# Tuning an antibody Fv against a RelE/ParE family toxin

The target is a RelE/ParE family toxin from a type II toxin-antitoxin system of an unclassified Flavobacterium, possibly just one domain of it.

Target sequence: MIADKVAETIFNSTEILKTQPEIFKLDTQKVNNDGSFRIYYVYDYSISYRITDNSIQILRVRHNARKSKKLPWKT

Starting antibody Fv: VH: EVQLQQSGGELAKPGASVKMSCKSSGYTSTYETLHWAKQAAGAGLEWIGYINPQSGRTAYNAAFKGKATLAADKSSSTAYMAAAALTSEDSAVYYCARFDDDGLLYWGQGTTLTVSS VL: DVLMTQAPLTLPVSLGDQASISCRSSQANKNPVLRQLIEWYLQKPGQSPALLIYKVSNRASGVPDRFSGSGSGTDFTLKISRVEAEDLGVYYCFQLMQLPNTFGGGTKLEIK

Computed backbone of the complex, before any changes:
Amino acid sequence: MIADKVAETIFNSTEILKTQPEIFKLDTQKVNNDGSFRIYYVYDYSISYRITDNSIQILRVRHNARKSKKLPWKT
Amino acid sequence: EVQLQQSGGELAKPGASVKMSCKSSGYTSTYETLHWAKQAAGAGLEWIGYINPQSGRTAYNAAFKGKATLAADKSSSTAYMAAAALTSEDSAVYYCARFDDDGLLYWGQGTTLTVSS
Amino acid sequence: DVLMTQAPLTLPVSLGDQASISCRSSQANKNPVLRQLIEWYLQKPGQSPALLIYKVSNRASGVPDRFSGSGSGTDFTLKISRVEAEDLGVYYCFQLMQLPNTFGGGTKLEIK
């Protein structure tokens, strides 16, 4: 199924983080990012992760047809 | 602006060891990697490996494992590459380069190593 | 290891010509994110290399729009629409898809 293919591709994309966790960009939506919070995209999914001293933490896999915005609307 | 300043040229005899440095100035991000490359005279670039200066984590091209050793000193913002058991085949310019999100954006000026008998 | 093969080895041009440099990887990466980790560098005479293109087709900051990158699978191309004297030097492709990261053998762009 297409959904199973997408999930497999996302999972396989995390293999590079075992050896080159710094390869992807800083997550600019993360306030006070010390350089450890990173994000990349596979298809229309974003994968957010954190580099720690001992591990790579996958924080979120989110379907997103467009980039997140900060929208502080008050009506 | 980030700048990488490499140590001066080295002249060595076969069998000796050398240690060259790469000092960062300007803005320095944590969790960025510093890469090293070799360029022999008239030849192309060869990737040696990288070090994460914050964690000390390294990765090496197998061709340089046992030849090159990467280290970093966070307090002085300086990275080092040591090379042992030198031969004339180690004669080259050695570059350090800092990985930014987009690639190896900042390069040192190169350190020339000459190994002569 | 992923071998990056460039062609031609030497590319003689006249100023104002279009130039095209190819780079081929010895294996494809099936993951769409990882297969995009292809870069181009220019090393001008007597200088350190400088980043031109990242992720196949994105120009680094300050790189003129006469430089363009393209490609997919195993085949990648750098084009210069109108060669200027400052463009002369050796061009390298570079892959970050897996360790060891590897450079292509280089293409020397020179005046004929």

The site spans a target helix from Thr9 to Thr19, a loop from Gln20 to Leu26, another loop around Asp34, and the strand region from Arg38 to Tyr43. Numbering is sequential along each chain, rather than by an antibody scheme. Every structure and binding effect here is computed, not measured.

## 1. Light-chain Leu96Asn

Carrying Leu96Asn, the binder is predicted to bind far more weakly than the starting design. Leu96, in CDR-L3, rests against target Ile23 and hydrogen-bonds through its backbone to target Gln20. The variant cannot be placed reliably. Asparagine keeps that backbone, so losing the hydrophobic side chain is the likelier problem.

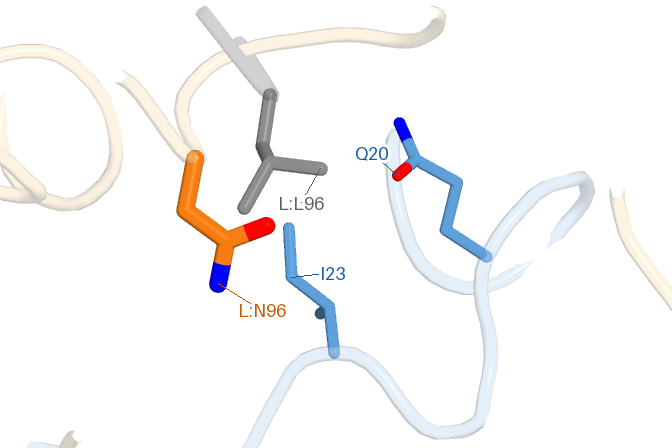
Light-chain Leu96Asn beside target Gln20 and Ile23, with the old side chain gray, the new one orange and target residues blue. Each close-up shows one of several predicted models, with close polar atoms joined by dashes; the text goes by what most predictions agree on, which may be fewer bonds.

## 2. Heavy-chain Asn52Glu

The Asn52Glu change sharply decreases predicted affinity. Asn52, in CDR-H2, hydrogen-bonds to target Glu22, and the variant has no dependable binding position. Glutamate probably fails because it cannot donate that bond and brings two negative charges together.

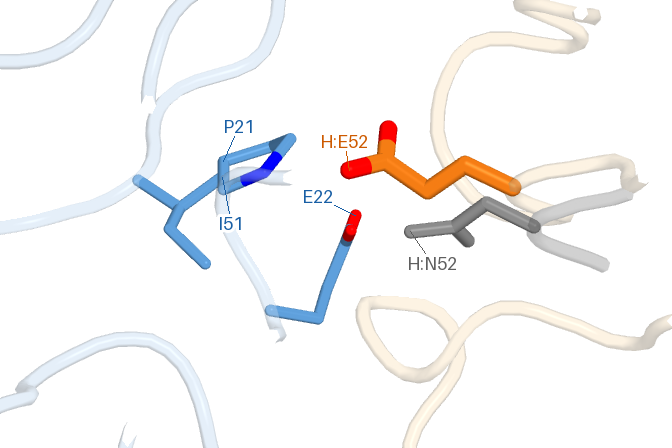
Heavy-chain Asn52Glu with target Pro21 and Glu22.

## 3. Heavy-chain Tyr31His + light-chain Leu37Glu

This variant's modelled grip is much looser than before. Tyr31, in CDR-H1, lies against target Asp34 and Gly35, its backbone bonded to target Arg38. Leu37, in CDR-L1, only grazes target Ile16 and Ile23. A charge beside those hydrophobic residues could be costly, but the new complex is uncertain and either substitution may be responsible.

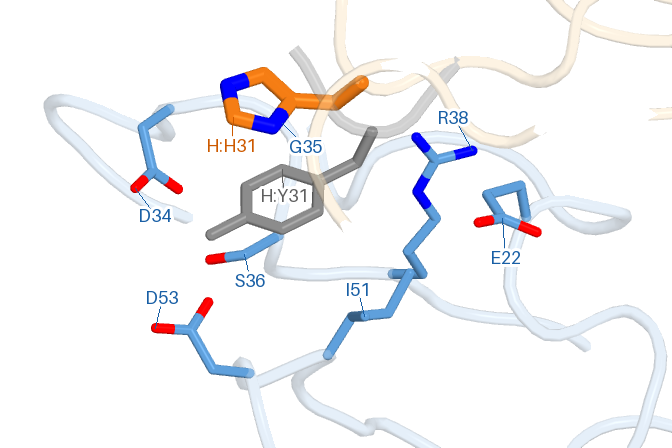
Heavy-chain Tyr31His, overlaid on the earlier design's pose, near target Asp34, Gly35 and Arg38.

## 4. Heavy-chain Arg57Gly

Arg57Gly is predicted to be highly detrimental to binding. This CDR-H2 arginine forms a salt bridge with target Glu22, leans on Pro21 and hydrogen-bonds to the backbone of Thr19. Glycine has no side chain for these jobs, which plausibly explains why no convincing complex emerges.

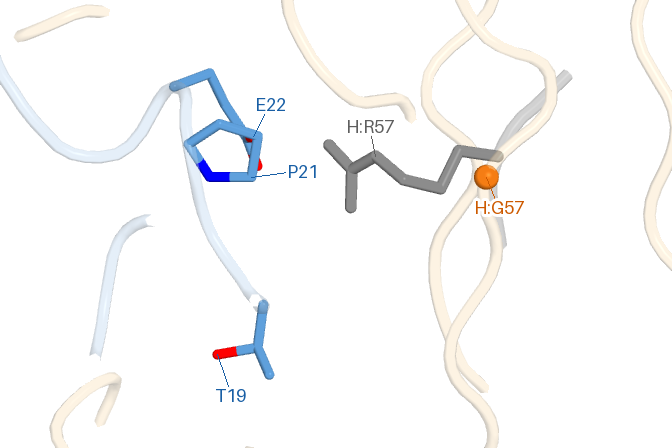
Heavy-chain Arg57Gly with target Thr19, Pro21 and Glu22.

## 5. Heavy-chain Tyr31Thr + light-chain Ala60Phe

With Tyr31Thr + Ala60Phe, predicted affinity rises, and this variant becomes the running best. Thr31 keeps the contact with target Gly35 and the backbone bond to Arg38, but gives up Asp34. Light-chain position 60, in CDR-L2, makes no lasting target contact with either side chain. Heavy-chain Asp102 also loses its salt bridge to target Lys25. The contacts do not explain the gain, and neither substitution can be credited alone.

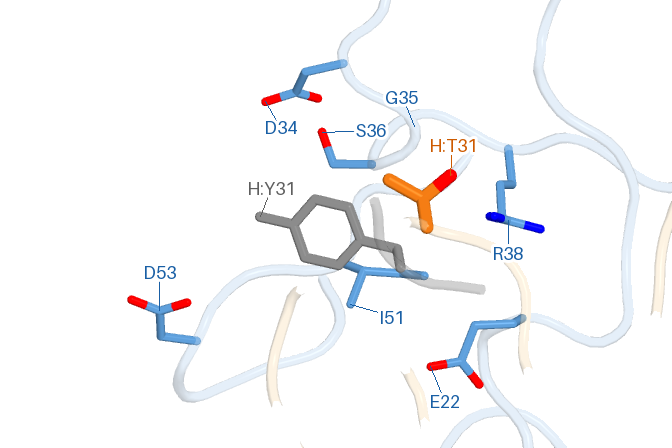
Heavy-chain Tyr31Thr near target Asp34, Gly35 and Arg38.

## 6. Light-chain Asn31Asp + Leu37Ala

Carrying Asn31Asp + Leu37Ala, the binder is greatly impaired in predicted binding relative to the running best. Asn31, in CDR-L1, hydrogen-bonds to the backbone of target Thr9 and touches Ser13. Aspartate cannot donate a side-chain hydrogen bond, while alanine removes most of Leu37's bulk. Either could matter, and the variant's placement is unresolved.

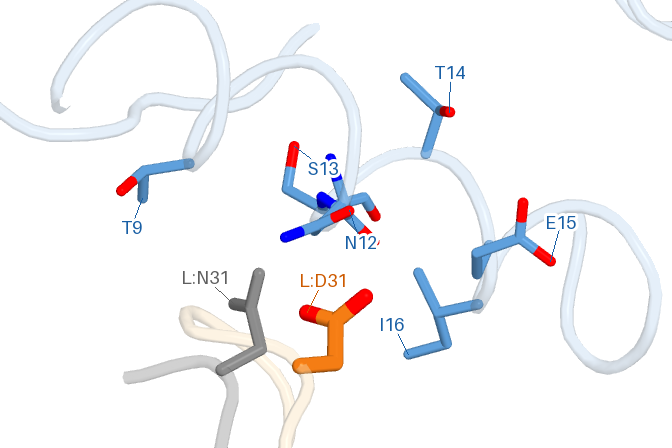
Light-chain Asn31Asp against the target helix around Thr9 and Ser13.

## 7. Heavy-chain Thr31Arg

The Thr31Arg change leaves predicted affinity about the same, so Thr31 stays. Arginine retains the target Gly35 contact and the backbone bond to Arg38, and adds a salt bridge to Asp34. The cost of desolvating and ordering a long, charged side chain may cancel that benefit.

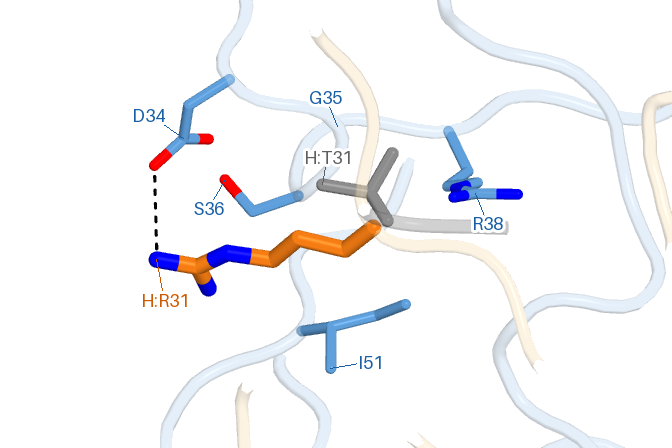
Heavy-chain Thr31Arg with target Asp34, Gly35 and Arg38.

## 8. Light-chain Leu37Ser

The Leu37Ser variant's computed grip is far looser than before, with no trustworthy binding position. Leucine only brushes target Ile16 and Ile23, so direct contact explains little. It may instead support CDR-L1 or shield this hydrophobic patch from water. Either role would also fit the losses in the variants containing glutamate or alanine here.

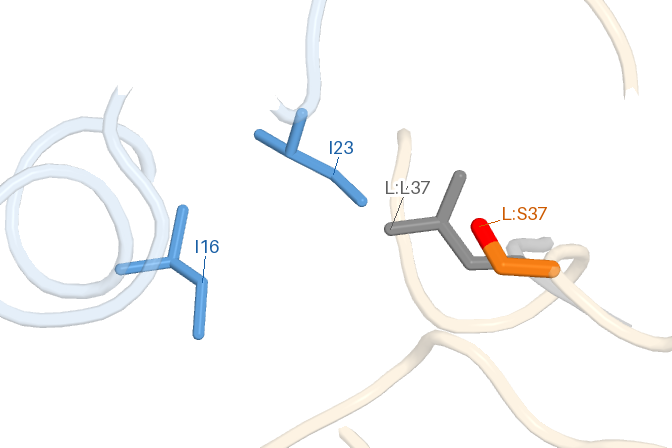
Light-chain Leu37Ser with target Ile16 and Ile23.

## 9. Light-chain Pro32Ile + Leu99Gly

Pro32Ile + Leu99Gly is predicted to be very damaging to binding. Pro32, in CDR-L1, sits against target Thr9 and Tyr43, while Leu99, in CDR-L3, covers target Thr19 and Gln20. The variant cannot be positioned with confidence. Both substitutions could loosen their loops, and glycine also removes contact surface, but their effects cannot be separated.

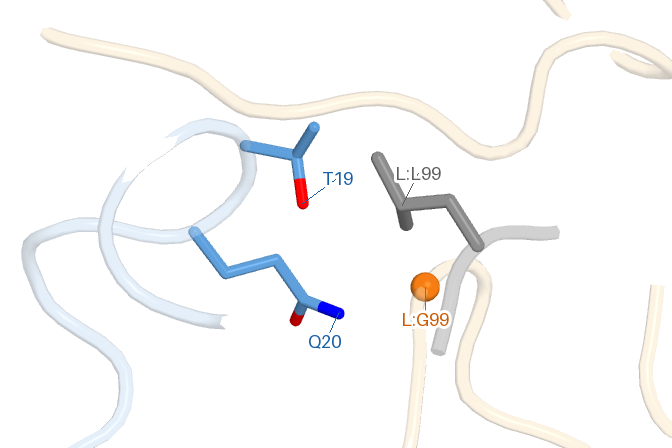
Light-chain Leu99Gly with target Thr19 and Gln20.

## 10. Heavy-chain Thr31Ser + light-chain Leu96Asp

With Thr31Ser + Leu96Asp, modelled affinity falls steeply, and no reliable complex forms. Serine trims just a methyl group beside target Gly35, whereas aspartate puts a charge where leucine meets target Ile23. The earlier Leu96Asn result makes aspartate the stronger suspect, without clearing serine.

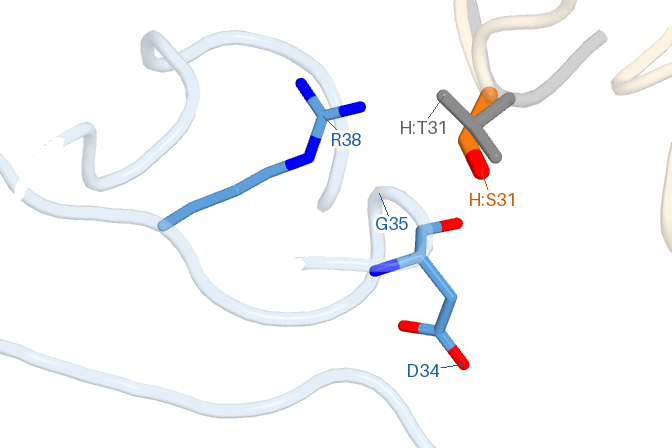
Heavy-chain Thr31Ser, overlaid on the earlier design's pose, near target Asp34, Gly35 and Arg38.

## 11. Light-chain Asn31Gly + Asn101Met

Carrying Asn31Gly + Asn101Met, the binder is expected to bind much more weakly than the running best. Asn31 hydrogen-bonds to the target Thr9 backbone, and Asn101, in CDR-L3, to target Gln20. Neither replacement has an amide side chain, so either loss might explain why the variant has no well-defined position.

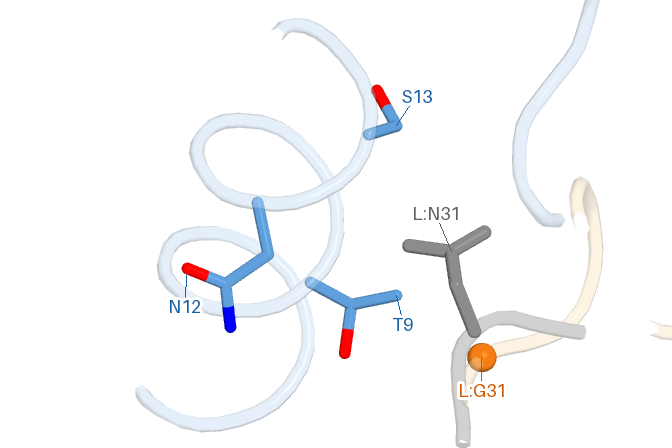
Light-chain Asn31Gly with target Thr9, Asn12 and Ser13.

## 12. Heavy-chain Glu32Arg

The Glu32Arg change increases predicted affinity and is carried forward. Glu32, in CDR-H1, forms a salt bridge with target Arg38. Arginine gives that up and places a like charge near Arg38, but also reaches target Leu26. Contact between its long aliphatic stem and the leucine may outweigh the electrostatic penalty, a reminder that a salt bridge is not always worth keeping.

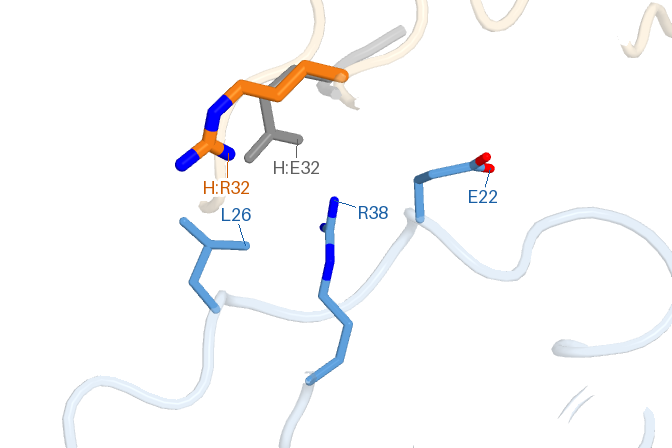
Heavy-chain Glu32Arg with target Leu26 and Arg38.

## 13. Heavy-chain Phe99Leu

The Phe99Leu variant's predicted grip is no tighter or looser than before, and Phe99 is retained. Both side chains rest on target Ile23 from CDR-H3, suggesting that hydrophobic surface suffices without an aromatic ring. The backbone bond from heavy-chain Thr31 to target Arg38 also reappears, with no net benefit.

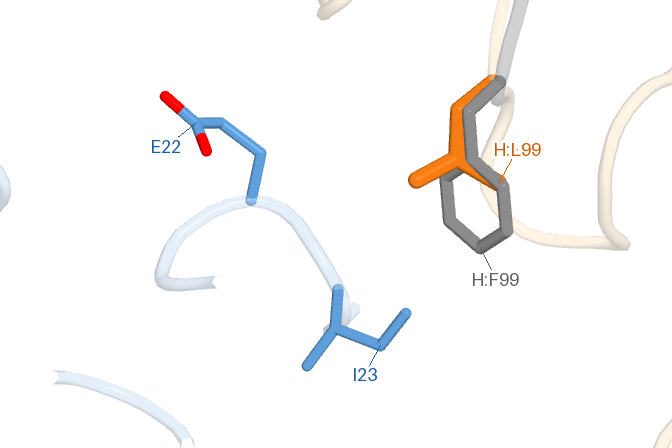
Heavy-chain Phe99Leu with target Glu22 and Ile23.

## 14. Light-chain Pro32Tyr + Asn101Ser

Pro32Tyr + Asn101Ser is predicted to be strongly detrimental to binding. Despite its size, tyrosine makes only glancing contact with target Thr9 and Tyr43, where proline fits closely. Serine, perhaps too short, loses the hydrogen bond to target Gln20. Heavy-chain Arg57 regains its bond to the target Thr19 backbone, apparently too little to compensate.

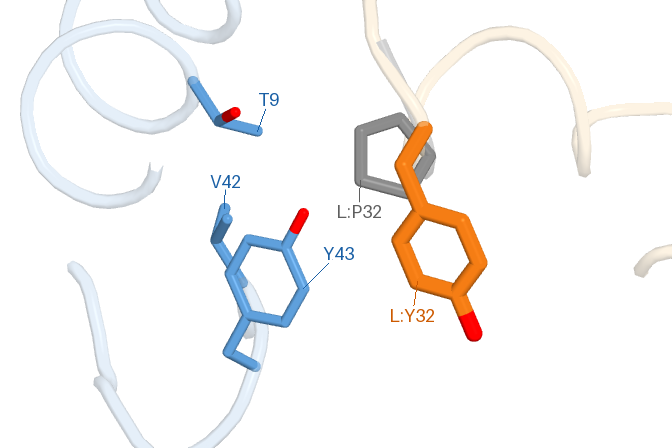
Light-chain Pro32Tyr with target Thr9, Val42 and Tyr43.

## 15. Heavy-chain Phe99Leu + light-chain Asn101Leu

With Phe99Leu + Asn101Leu, computed affinity falls. Heavy-chain Leu99 again meets target Ile23, and Thr31's backbone bond to target Arg38 again returns. Light-chain Leu101, however, cannot hydrogen-bond to target Gln20 and scarcely contacts it. Since Phe99Leu alone is neutral, the loss points to Asn101Leu.

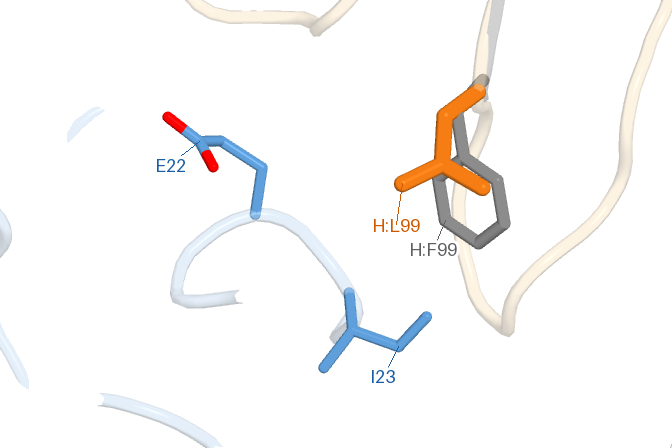
Heavy-chain Phe99Leu beside target Glu22 and Ile23.

## 16. Heavy-chain Leu34Ile + light-chain Leu34Ile

Carrying Leu34Ile in both chains, the binder improves in predicted binding and becomes the running best. Light-chain Ile34, in CDR-L1, keeps leucine's contact with target Ile16. Heavy-chain position 34, in CDR-H1, has no persistent target contact before or after. Nearby, heavy-chain Thr30 now meets target Leu26 and Asp34, and Thr31 gains a backbone-to-backbone hydrogen bond with Asp34. A subtle repositioning of CDR-H1 may be responsible, though neither substitution is tested alone.

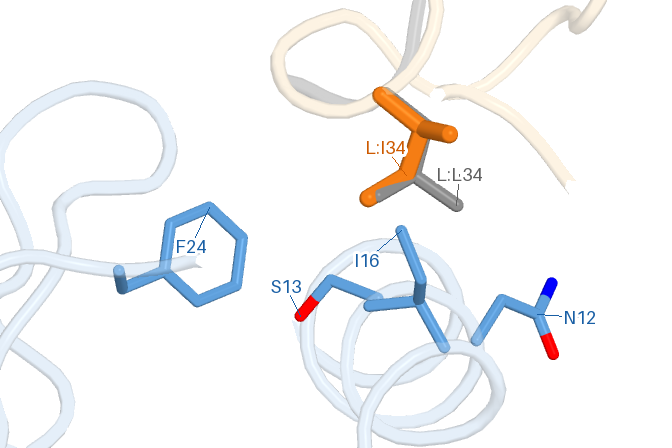
Light-chain Leu34Ile with target Ser13, Ile16 and Phe24.

## 17. Light-chain Leu99Asn

The Leu99Asn change greatly decreases predicted affinity. Asparagine still touches target Gln20 but loses Thr19. The heavy chain shifts too: Thr30's contacts and Thr31's backbone bond to target Asp34 disappear, while Thr31 and Gln54 settle against Asp34 and Tyr50 against target Glu22. Leucine's nonpolar bulk probably helps seat the whole Fv, consistent with the loss in the variant containing Leu99Gly.

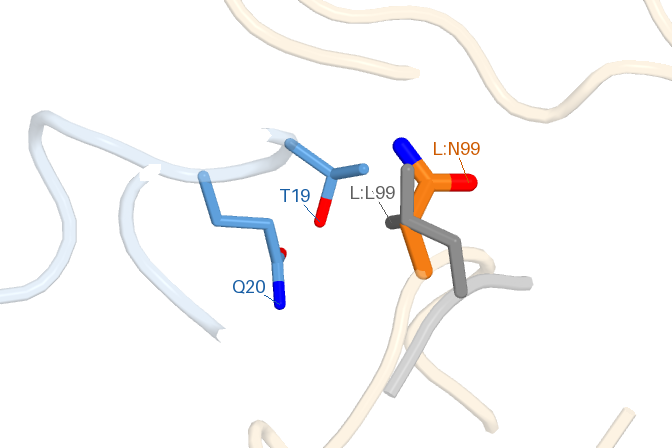
Light-chain Leu99Asn with target Thr19 and Gln20.

## The best design and what the target wants

Variant 16 is the overall best, with a confidently modelled interface and far stronger predicted binding than the start. It carries heavy-chain Tyr31Thr + Glu32Arg + Leu34Ile and light-chain Leu34Ile + Ala60Phe.

Final sequence: VH: EVQLQQSGGELAKPGASVKMSCKSSGYTSTTRTIHWAKQAAGAGLEWIGYINPQSGRTAYNAAFKGKATLAADKSSSTAYMAAAALTSEDSAVYYCARFDDDGLLYWGQGTTLTVSS VL: DVLMTQAPLTLPVSLGDQASISCRSSQANKNPVIRQLIEWYLQKPGQSPALLIYKVSNRFSGVPDRFSGSGSGTDFTLKISRVEAEDLGVYYCFQLMQLPNTFGGGTKLEIK

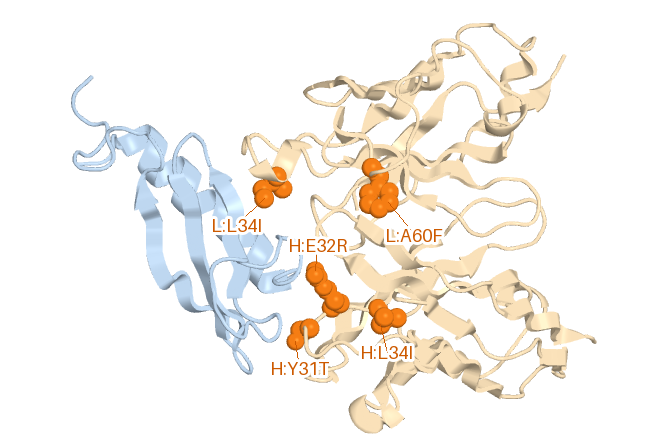
The final complex, with the target pale blue, the binder pale orange and side chains that differ from the start as orange spheres.

The predictions favor hydrophobic cover over target Ile16, Thr19 and Ile23: leucine at light-chain 37, 96 and 99, leucine or isoleucine at light-chain 34, and phenylalanine or leucine at heavy-chain 99. They also favor specific polar partners, namely heavy-chain Asn52 and Arg57 for target Glu22, and light-chain Asn101 for target Gln20. Light-chain Asn31 and Pro32 look worth keeping near target Thr9, although they are only ever changed alongside other residues.

CDR-H1 offers more freedom. Threonine and arginine serve equally at heavy-chain 31, while arginine, which reaches target Leu26, is favored over glutamate at heavy-chain 32. The changes to avoid, by these predictions, are shrinking light-chain leucines 37, 96 and 99 or making them polar, placing an acid beside target Glu22, and removing the polar partners of target Gln20 and Glu22.